Interviewer: What is the target, and what is the starting binder?
The target, possibly one domain of a longer protein: MPLTAGIDIGSTYTKAVIAAEDGTILSKAIQPTGFRLGEAADRVYREALEQAGLEPGDVDYVVATGFGRHQNEISDLKVTDLTAAARGVRMLFPDTRTILDVGGQTMKASKIGPDGKVKSFRLNDKCAAGTGAFLEKTARYMGYSTLEIGPLVETSKDPVPISGVCAVFAESEVINHLSQGAAPADIMHGAIVSLVGRSVQLLKRVGMEPEFTLIGGILRFRRMVEVVKEHLRSPVNVPEGDLVQFVPALGAAVLGQQRLRKLQEEAA
The binder, a nanobody of 115 residues: EVQLVESGGGLVQAGESLRLSCAASGSISNILAMGWYRQPPGKQREGVAAIRVAGKEWYAESVKGRFAISKANAKNTVYLQMNSLRPEDTAVYYCKVSAAGVVYWGQGTQVTVSS

Folding the sequences together gives this model.
């Protein structure tokens, strides 16, 4: 049974997935990217191999994706993160037409056609308040770690309005609310509402239509998913557990399986 | 029936070289990867080197810089050049070929390195 790996070298986190031909996930690994992209890819791939009890020679094909995809010596093929995400989403949720991917430094909205291909997309760059970094920075100002965001926001009853257009203006609003005695949970909840509002605008620009699938590590917070559902007035697909962070890596691994089948057909 | 036939093993002194070869007999197409594993006395089989269809090579840390894997696609043959051999390299060496979703193993060839 062919084994393939997908390595998603993201700006904040680097992820690896090892998968079998039938889509079975043998392992998932994630580590901070840092500034040495090739080393991050090496570390996360080694961890994924060890987790699965595999050696590098046991993996038949490796596909890299993410913004850092060209900065590794492991992969046989490199694909864009939009392509990898679309493939991973369609494997998990075949009826998906619209994908929202909220990463640490980038938000992406894409529409995929009946054939599973990306038809249009919109990006929000890392300087905007529409990324996971904004939520992490907001939490840090209030003395909370990233892991504390979910539990903290669950105690909120009323989100504080945050209207800043960019991270700098939103930061000033957070500081202002803190100085006026607003509860940290309500501030964090307001930051989520603000991020989701930007997300919906991006989705509108891409020509969104159901079904919707949400990916990216930040969307694992239950309150975040609730706010998205409310804004879309629609059910939404969310990959189970921590899988929300691994969808592009899974998609890359699956594209590796497709590539192997094509190479076998061409050799025949 | 596909069979992998290994050759080139034997007894050598430390510091010497050996070249292993592994040829696929029968009709085999769509090779995805080829490689070498070894089983030292009293230990589990471990990976040594591999080469994927796209040309990417991999080496275990213990053999990096001393061993070199190569292939001859027209002959469905994989080679392992083993230089600067050490007693620790003593093992039965197995050829592995991954093709068409099937993994094939050779019968093994003994490599013994005396000090």
């Amino acid at each position: 049974m062919p084994l393939t790996a997908g390595i998603d070298i993201g700006s904040t986190y680097t992820k690896a997935v090892i998968a079998a031909e039938d889509g079975t996930i043998l392992s998932k690994a994630i580590q901070p990217t840092g500034f040495r992209l090739g080393e991050a890819a090496d570390r996360v791939y080694r961890e994924a191999l060890e987790q699965a009890g595999l050696e590098p020679g046991d993996v038949d094909y490796v596909v890299a994706t993410g913004f850092g995809r060209h900065q590794n010596e492991i992969s046989d093929l490199k694909v864009t993160d939009l392509t990898a995400a679309a493939r991973g989403v369609r494997m998990l949720f075949p009826d998906t037409r619209t994908i929202l991917d909220v990463g640490g430094q980038t938000m992406k909205a894409s529409k995929i056609g009946p054939d599973g291909k990306v038809k249009s997309f919109r990006l929000n760059d890392k300087c905007a308040a529409g990324t996971g970094a904004f939520l992490e920075k907001t939490a840090r100002y209030m003395g909370y770690s990233t892991l504390e965001i979910g539990p903290l926001v669950e105690t909120s009853k009323d989100p504080v309005p945050i209207s800043g257009v960019c991270a700098v203006f939103a930061e000033s609003e957070v500081i202002n609310h803190l100085s006026q005695g607003a509860a940290p949970a309500d501030i964090m909840h307001g930051a989520i509402v603000s991020l989701v509002g930007r997300s919906v605008q991006l989705l509108k620009r891409v020509g969104m239509e159901p079904e919707f699938t949400l990916i990216g590590g930040i969307l694992r917070f239950r309150r975040m998913v609730e706010v998205v559902k409310e804004h879309l007035r629609s059910p939404v697909n969310v990959p189970e557990g921590d899988l929300v962070q691994f969808v592009p890596a899974l998609g890359a691994a699956v594209l590796g399986q497709q590539r192997l089948r094509k190479l076998q057909e061409e050799a025949a | 029936e596909v069979q992998l036939v290994e050759s080139g093993g034997g007894l050598v002194q430390a510091g010497e070289s050996l070249r292993l070869s592994c040829a696929a007999s029968g009709s085999i197409s769509n090779i995805l990867a080829m490689g070498w594993y070894r089983q030292p006395p009293g230990k589990q089989r471990e990976g040594v080197a591999a080469i994927r269809v796209a040309g990417k090579e991999w080496y275990a840390e213990s053999v990096k810089g001393r061993f070199a894997i190569s292939k001859a696609n027209a002959k469905n043959t994989v080679y392992l050049q083993m230089n600067s051999l050490r007693p620790e390299d003593t093992a039965v060496y197995y050829c592995k070929v991954s093709a068409a979703g099937v993994v094939y193993w050779g019968q093994g060839t003994q490599v013994t390195v005396s000090s």

Designer: The target is the activator of 2-hydroxyisocaproyl-CoA dehydratase, an iron-sulfur protein that uses ATP to drive an electron onto its partner enzyme. Every structure here is modelled, and every verdict on binding is a prediction that rests on a computed score for the modelled interface; nothing is measured. Residues are numbered sequentially along each chain, so the nanobody's numbers may differ from antibody schemes.

Interviewer: Where on the target does the nanobody sit?

Designer: On a patch with two characters. One part is acidic: the target's D58, D60, E73 and D76. The other is greasier: its P2, P56, Y61, V62, L260 and L263, with Q264 alongside. In the starting model, the binder's CDR2 does much of the work. Its R52 forms a salt bridge with the target's D76, its K56 forms one with E73, and its W58 packs against P56. From CDR1, L32 lies against P2, L260 and Q264. From CDR3, K96 pairs with D58 and S98 hydrogen-bonds to D60.

Interviewer: Take G101L, in CDR3. Does it improve binding, or is it a liability?

Designer: It's a liability, and a large one by prediction. In the starting design, the binder's G101 makes a backbone-to-backbone hydrogen bond with the target's M1. With L101 the model finds no placement it trusts, so there are no new contacts to read. One inference is that a greasy side chain suits this spot poorly.

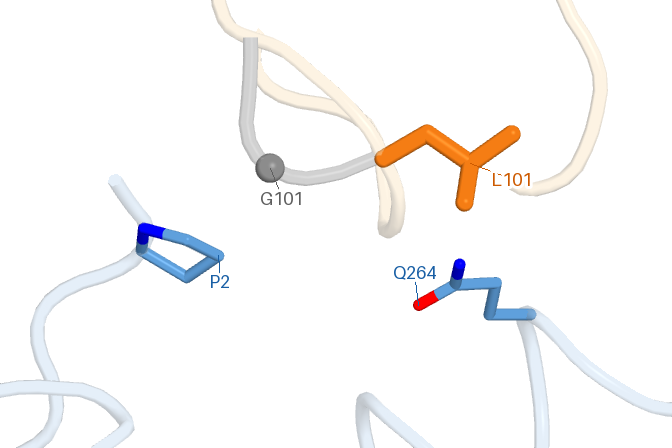
G101L on the binder, with the old side chain gray, the new one orange and the target's P2 and Q264 in blue. Each close-up shows one of several predicted models, with close polar atoms joined by dashes; a bond that most other predictions lack is treated as absent in the text.

Interviewer: The next candidate pairs R52F with K56Y, both in CDR2. Would they help or hurt the interaction with the target?

Designer: Hurt, badly, according to the prediction. The binder's R52 packs on the target's D60 and D76, bonds to the backbone of I74 and forms the salt bridge with D76. Its K56 reaches E73 and I74. With both replaced, the docked position becomes unreliable. Phenylalanine has no charge to offer D76, which probably matters, but the pair can't be separated.

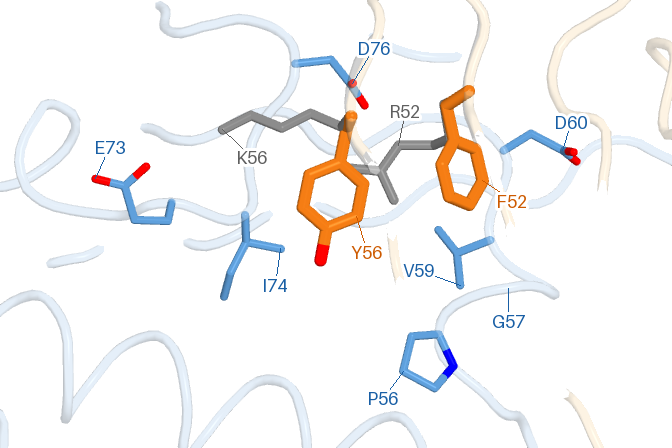
R52F and K56Y laid onto the earlier design's pose, with the target's P56, G57, V59, D60, E73, I74 and D76.

Interviewer: Is the A100V candidate, changed in CDR3, a stronger binder than the best design so far?

Designer: No, it is predicted to be far weaker. The binder's A100 only grazes the target's Q264, so the old contacts don't explain so large a drop, and the new model is too uncertain to help. Perhaps valine's extra bulk doesn't fit here.

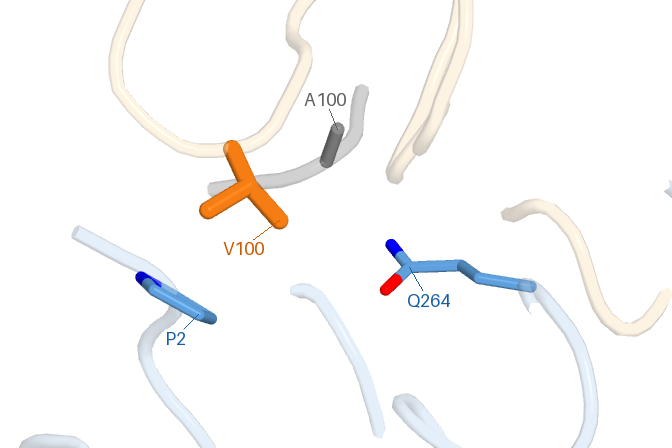
A100V on the binder, beside the target's P2 and Q264.

Interviewer: How does a candidate with V53I in CDR2 and G101R in CDR3 compare with the best design so far in its affinity for the target?

Designer: It outperforms it, by prediction, so both replacements carry forward. The binder's V53 packs on the target's Y61; I53 packs on L263 and Q264 instead. R101 merely brushes M1, where G101 had its backbone hydrogen bond. The backbone of N30 gains a hydrogen bond to Q264, while that of G47 loses one to E55. Isoleucine's larger greasy surface may suit L263, but the two replacements arrive together, so neither earns the credit alone.

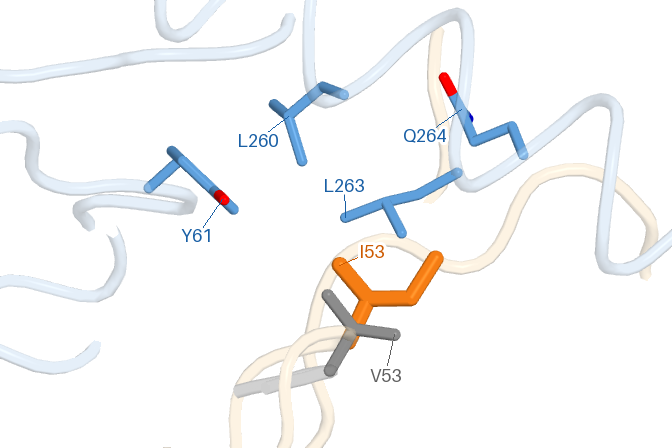
V53I on the binder, with the target's Y61, L260, L263 and Q264.

Interviewer: Now K56S in CDR2 with A100V in CDR3. Do they improve binding, or are they a liability?

Designer: They're a liability, with a large predicted loss. In this design the binder's K56 bonds to the backbone of the target's E73 and packs on I74, and A100 shares a backbone-to-backbone hydrogen bond with M1. The new model gives no dependable interface. A100V was just as damaging alone on the starting design, so it may account for the loss here; what K56S does remains open.

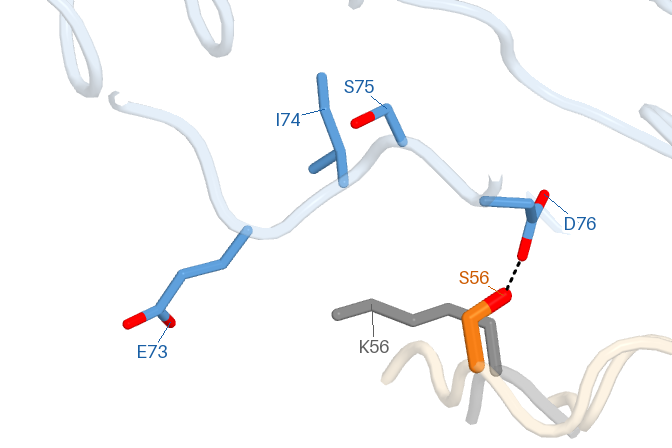
K56S on the binder, with the target's E73, I74, S75 and D76.

Interviewer: Would R52K plus W58L, both in CDR2, help or hurt the interaction with the target?

Designer: Hurt, plainly, in the prediction. The binder's K52 bonds to the backbone of the target's P56 and V59 and packs on G57 and D60, but the salt bridge that R52 made with D76 is gone. L58 still packs on P56, as W58 did. Elsewhere, the binder's N30 no longer packs on Q264, and Y37 and K96 both lose their links to D58. Losing charge pairing with two aspartates is a likely reason, though the candidate doesn't show which replacement causes it.

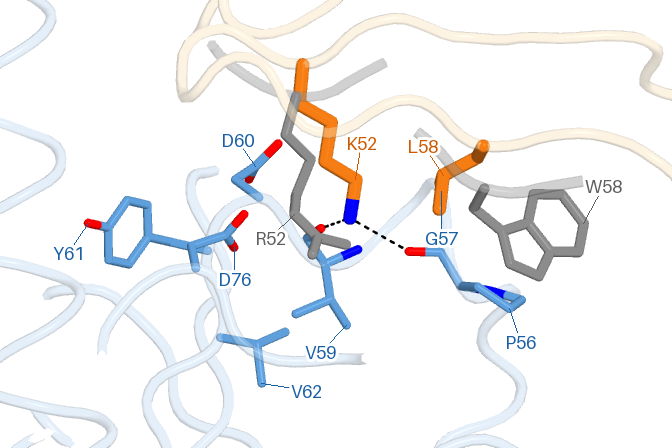
R52K and W58L on the binder, with the target's P56, G57, V59, D60, Y61, V62 and D76.

Interviewer: Is the candidate with W58Y in CDR2 and K96A in CDR3 a stronger binder than the best design so far?

Designer: No, much weaker, as predicted. The binder's W58 packs on the target's P56, and K96 holds the salt bridge with D58. The model can't place the changed binder with any certainty. Alanine has no charge to pair with D58, which is a reasonable suspect, but the smaller aromatic ring at 58 changes at the same time.

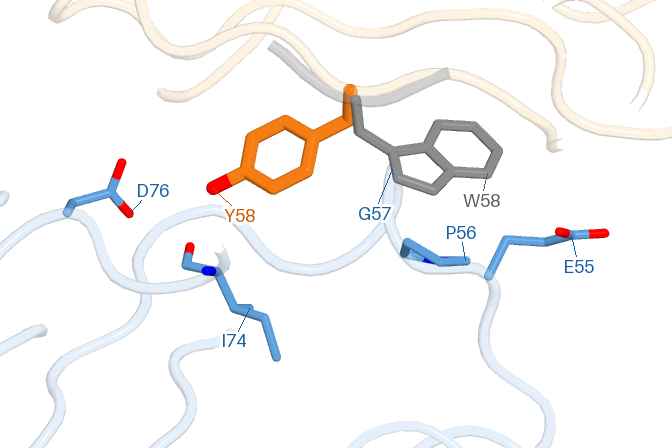
W58Y laid onto the earlier design's pose, with the target's E55, P56, G57, I74 and D76.

Interviewer: How does L32I in CDR1, joined with S98A in CDR3, compare with the best design so far in its affinity for the target?

Designer: It falls far short, by prediction. The binder's L32 packs on the target's P2, D60, L260 and Q264, and S98 hydrogen-bonds to D60. No trustworthy arrangement comes back for the new pair. Alanine can't replace the serine's hydrogen bond, which may contribute; the share due to L32I is unknown.

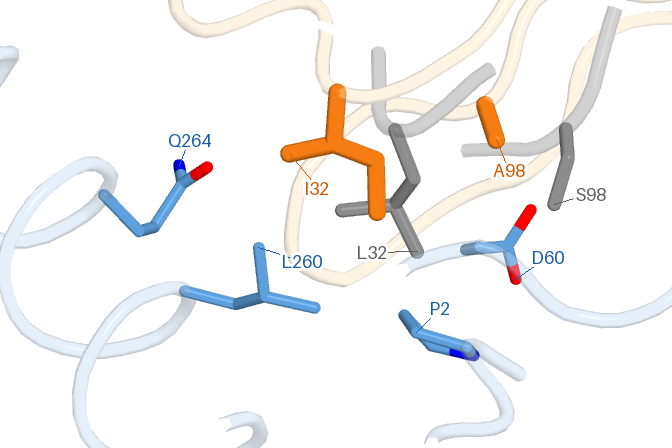
L32I and S98A on the binder, with the target's P2, D60, L260 and Q264.

Interviewer: R52K and K56L, both in CDR2: do they improve binding, or are they a liability?

Designer: A liability again, and the predicted loss is large. The binder's R52 bridges to the target's D76 and bonds to the backbone of I74, while K56 bonds to the backbone of E73 and packs on I74. With both changed, the modelled interface is not dependable. Lysine keeps the positive charge at 52, so charge alone may not be enough there, but K56L clouds that reading.

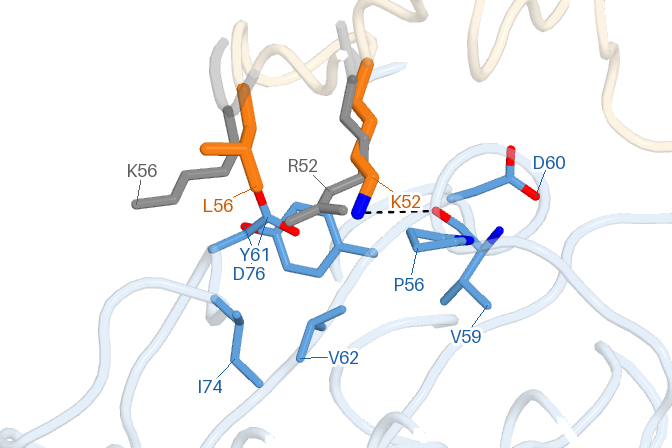
R52K and K56L on the binder, with the target's P56, V59, D60, Y61, V62, I74 and D76.

Interviewer: Would I53A, a single replacement in CDR2, help or hurt the interaction with the target?

Designer: Hurt, by a plain margin in the prediction. The binder's I53 packs on the target's L263 and Q264, and A53 keeps no lasting contact with the target. Alanine is probably too small to cover that greasy spot.

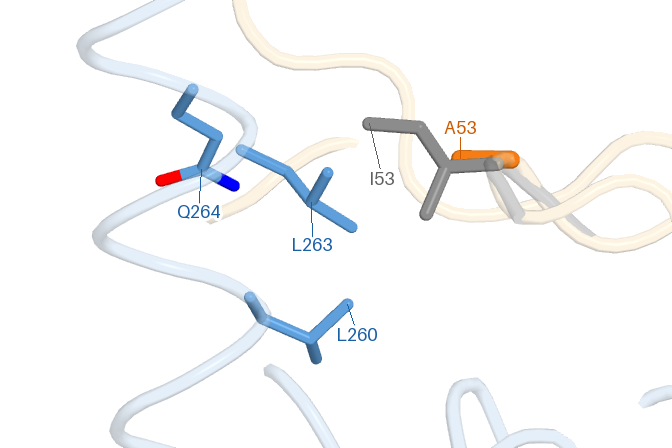
I53A on the binder, with the target's L260, L263 and Q264.

Interviewer: Is a candidate with A33Y in CDR1 and A54W in CDR2 a stronger binder than the best design so far?

Designer: No, the prediction makes it far weaker. The binder's A33 lies at the edge of contact with the target's D60, and A54 packs on D76. The model of the double change is too unsure to interpret. Two large aromatic rings in place of two alanines may simply crowd the interface, but the candidate can't say which does the harm.

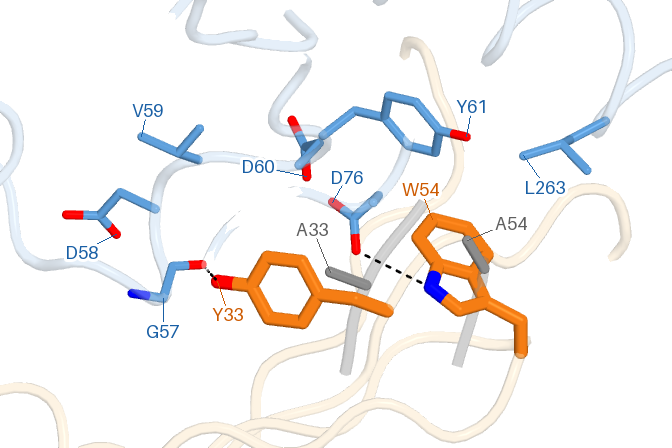
A33Y and A54W on the binder, with the target's G57, D58, V59, D60, Y61, D76 and L263.

Interviewer: How does I53L, in CDR2, compare with the best design so far in its affinity for the target?

Designer: It falls plainly short, as predicted. The binder's I53 packs on the target's L263 and Q264, whereas L53 just skims L263. The binder's N30 also stops packing on Q264. Leucine is as greasy as isoleucine and the same size, so side-chain shape probably matters here too.

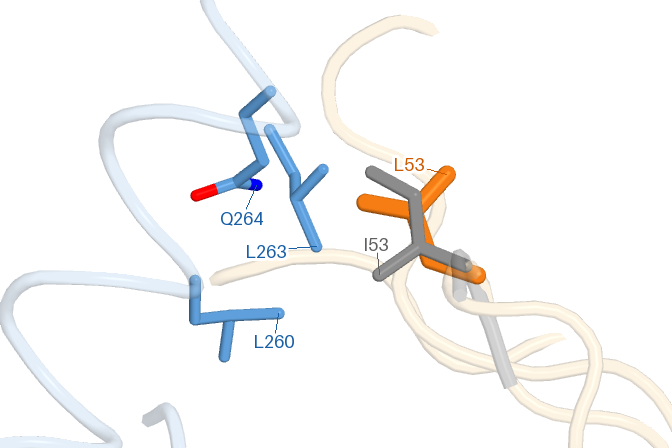
I53L on the binder, with the target's L260, L263 and Q264.

Interviewer: Next, A54S with K56V, both in CDR2. Do they improve binding, or are they a liability?

Designer: They improve it, by prediction, and both carry forward. The binder's S54 still packs on the target's D76, as A54 did, and adds a hydrogen bond to it. V56 gives up K56's contacts with E73 and I74 and packs on D76 instead. Nearby, R52 now also packs on V62 and I53 on Y61, though the backbone of N30 loses its hydrogen bond to Q264. A small polar serine suits an acidic neighbour, which may help. Why valine is tolerated in place of lysine is less clear from the contacts, and the two aren't tested apart.

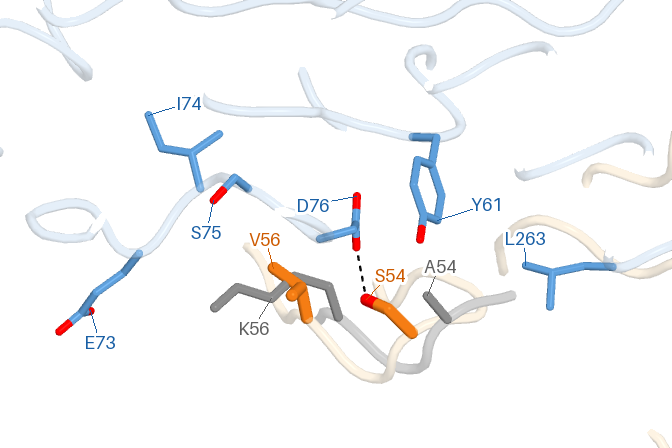
A54S and K56V on the binder, with the target's Y61, E73, I74, S75, D76 and L263.

Interviewer: Would threonine at two neighbouring CDR2 positions, I53T and S54T, help or hurt the interaction with the target?

Designer: Hurt, and severely, in the prediction. The binder's I53 packs on the target's Y61 and L263, and S54 bonds to and packs on D76. With the two threonines, no believable docking emerges. Threonine is more polar than isoleucine, so it may suit L263 less well; whether T54 adds to the harm can't be told.

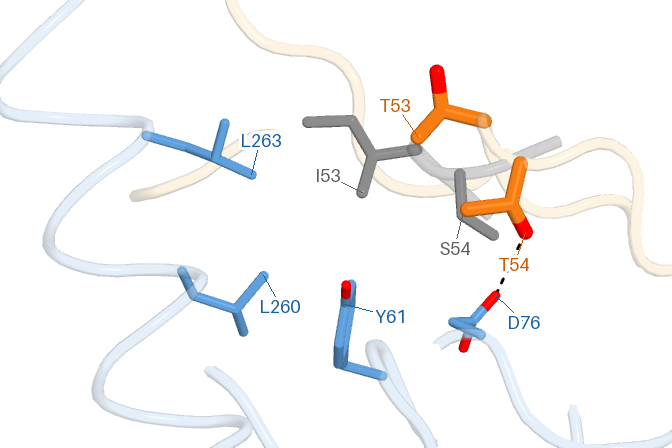
I53T and S54T on the binder, with the target's Y61, D76, L260 and L263.

Interviewer: Is the S98R candidate, a single replacement in CDR3, a stronger binder than the best design so far?

Designer: Yes, it is predicted to be stronger, and R98 carries forward. The binder's S98 makes one hydrogen bond to the target's D60. R98 forms a salt bridge with D60, packs on D58 and bonds to the backbone of M1 and D58. I53 loses its packing on Y61 along the way. A long, positive side chain fits this acidic corner, and since nothing else changes, the predicted gain belongs to S98R.

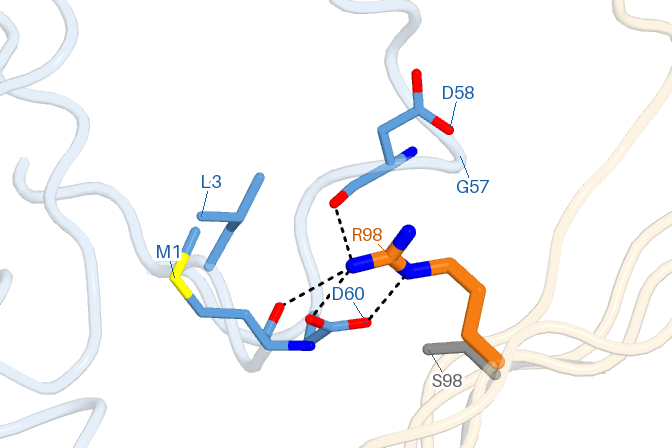
S98R on the binder, with the target's M1, L3, G57, D58 and D60.

Interviewer: How does L32N in CDR1 with R98Y in CDR3 compare with the best design so far in its affinity for the target?

Designer: It falls far short, by prediction. The binder's L32 packs on the target's P2, D60, L260 and Q264, and R98 holds the salt bridge with D60. The altered interface can't be modelled with confidence. Tyrosine can't supply arginine's charge, and asparagine is a polar stand-in for a greasy side chain; either could be to blame.

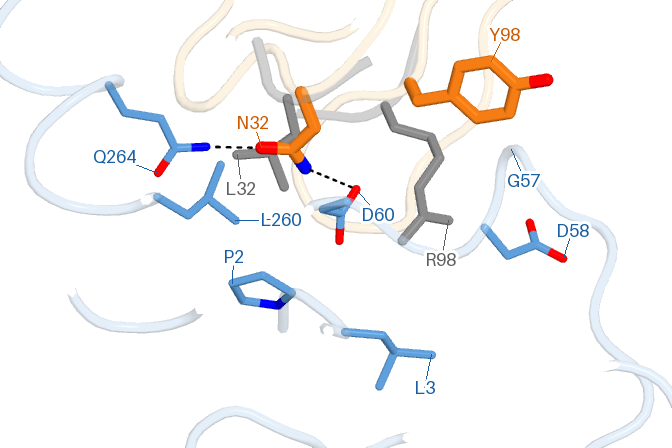
L32N and R98Y on the binder, with the target's P2, L3, G57, D58, D60, L260 and Q264.

Interviewer: Which design is the best overall?

Designer: The one carrying V53I, A54S, K56V, S98R and G101R. It is predicted to bind far better than the start, and its modelled interface is a confident one.
The final binder: EVQLVESGGGLVQAGESLRLSCAASGSISNILAMGWYRQPPGKQREGVAAIRISGVEWYAESVKGRFAISKANAKNTVYLQMNSLRPEDTAVYYCKVRAARVVYWGQGTQVTVSS

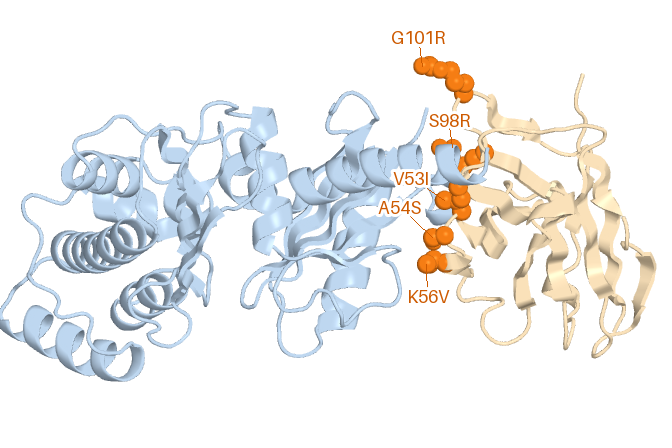
The whole final complex, with the target pale blue, the binder pale orange and the side chains that differ from the start as orange spheres.

Interviewer: So what does this target want from a binder?

Designer: The predictions favor positive charge facing the acidic patch. On the binder, R98 is the clearest case, paired with the target's D60. R52, at D76, and K96, at D58, look valuable too: every candidate that changes them does worse, though always alongside another replacement.

At 53 they favor isoleucine against the target's L263. Alanine and leucine each do worse alone, and threonine does worse in a pair. At 54, a small serine beside D76 sits in the best design, while tryptophan and threonine appear only in losing pairs. At 56, valine works together with that serine, so a positive charge there isn't essential; tyrosine, serine and leucine fail in company, which leaves their own effects unsettled.

The greasy contacts of L32 and W58 are best left alone, again on evidence from paired changes. At 100, the advice is to keep alanine, since valine is a large predicted loss by itself. At 101, avoid leucine; arginine is acceptable in the best design, but its own contribution is unknown.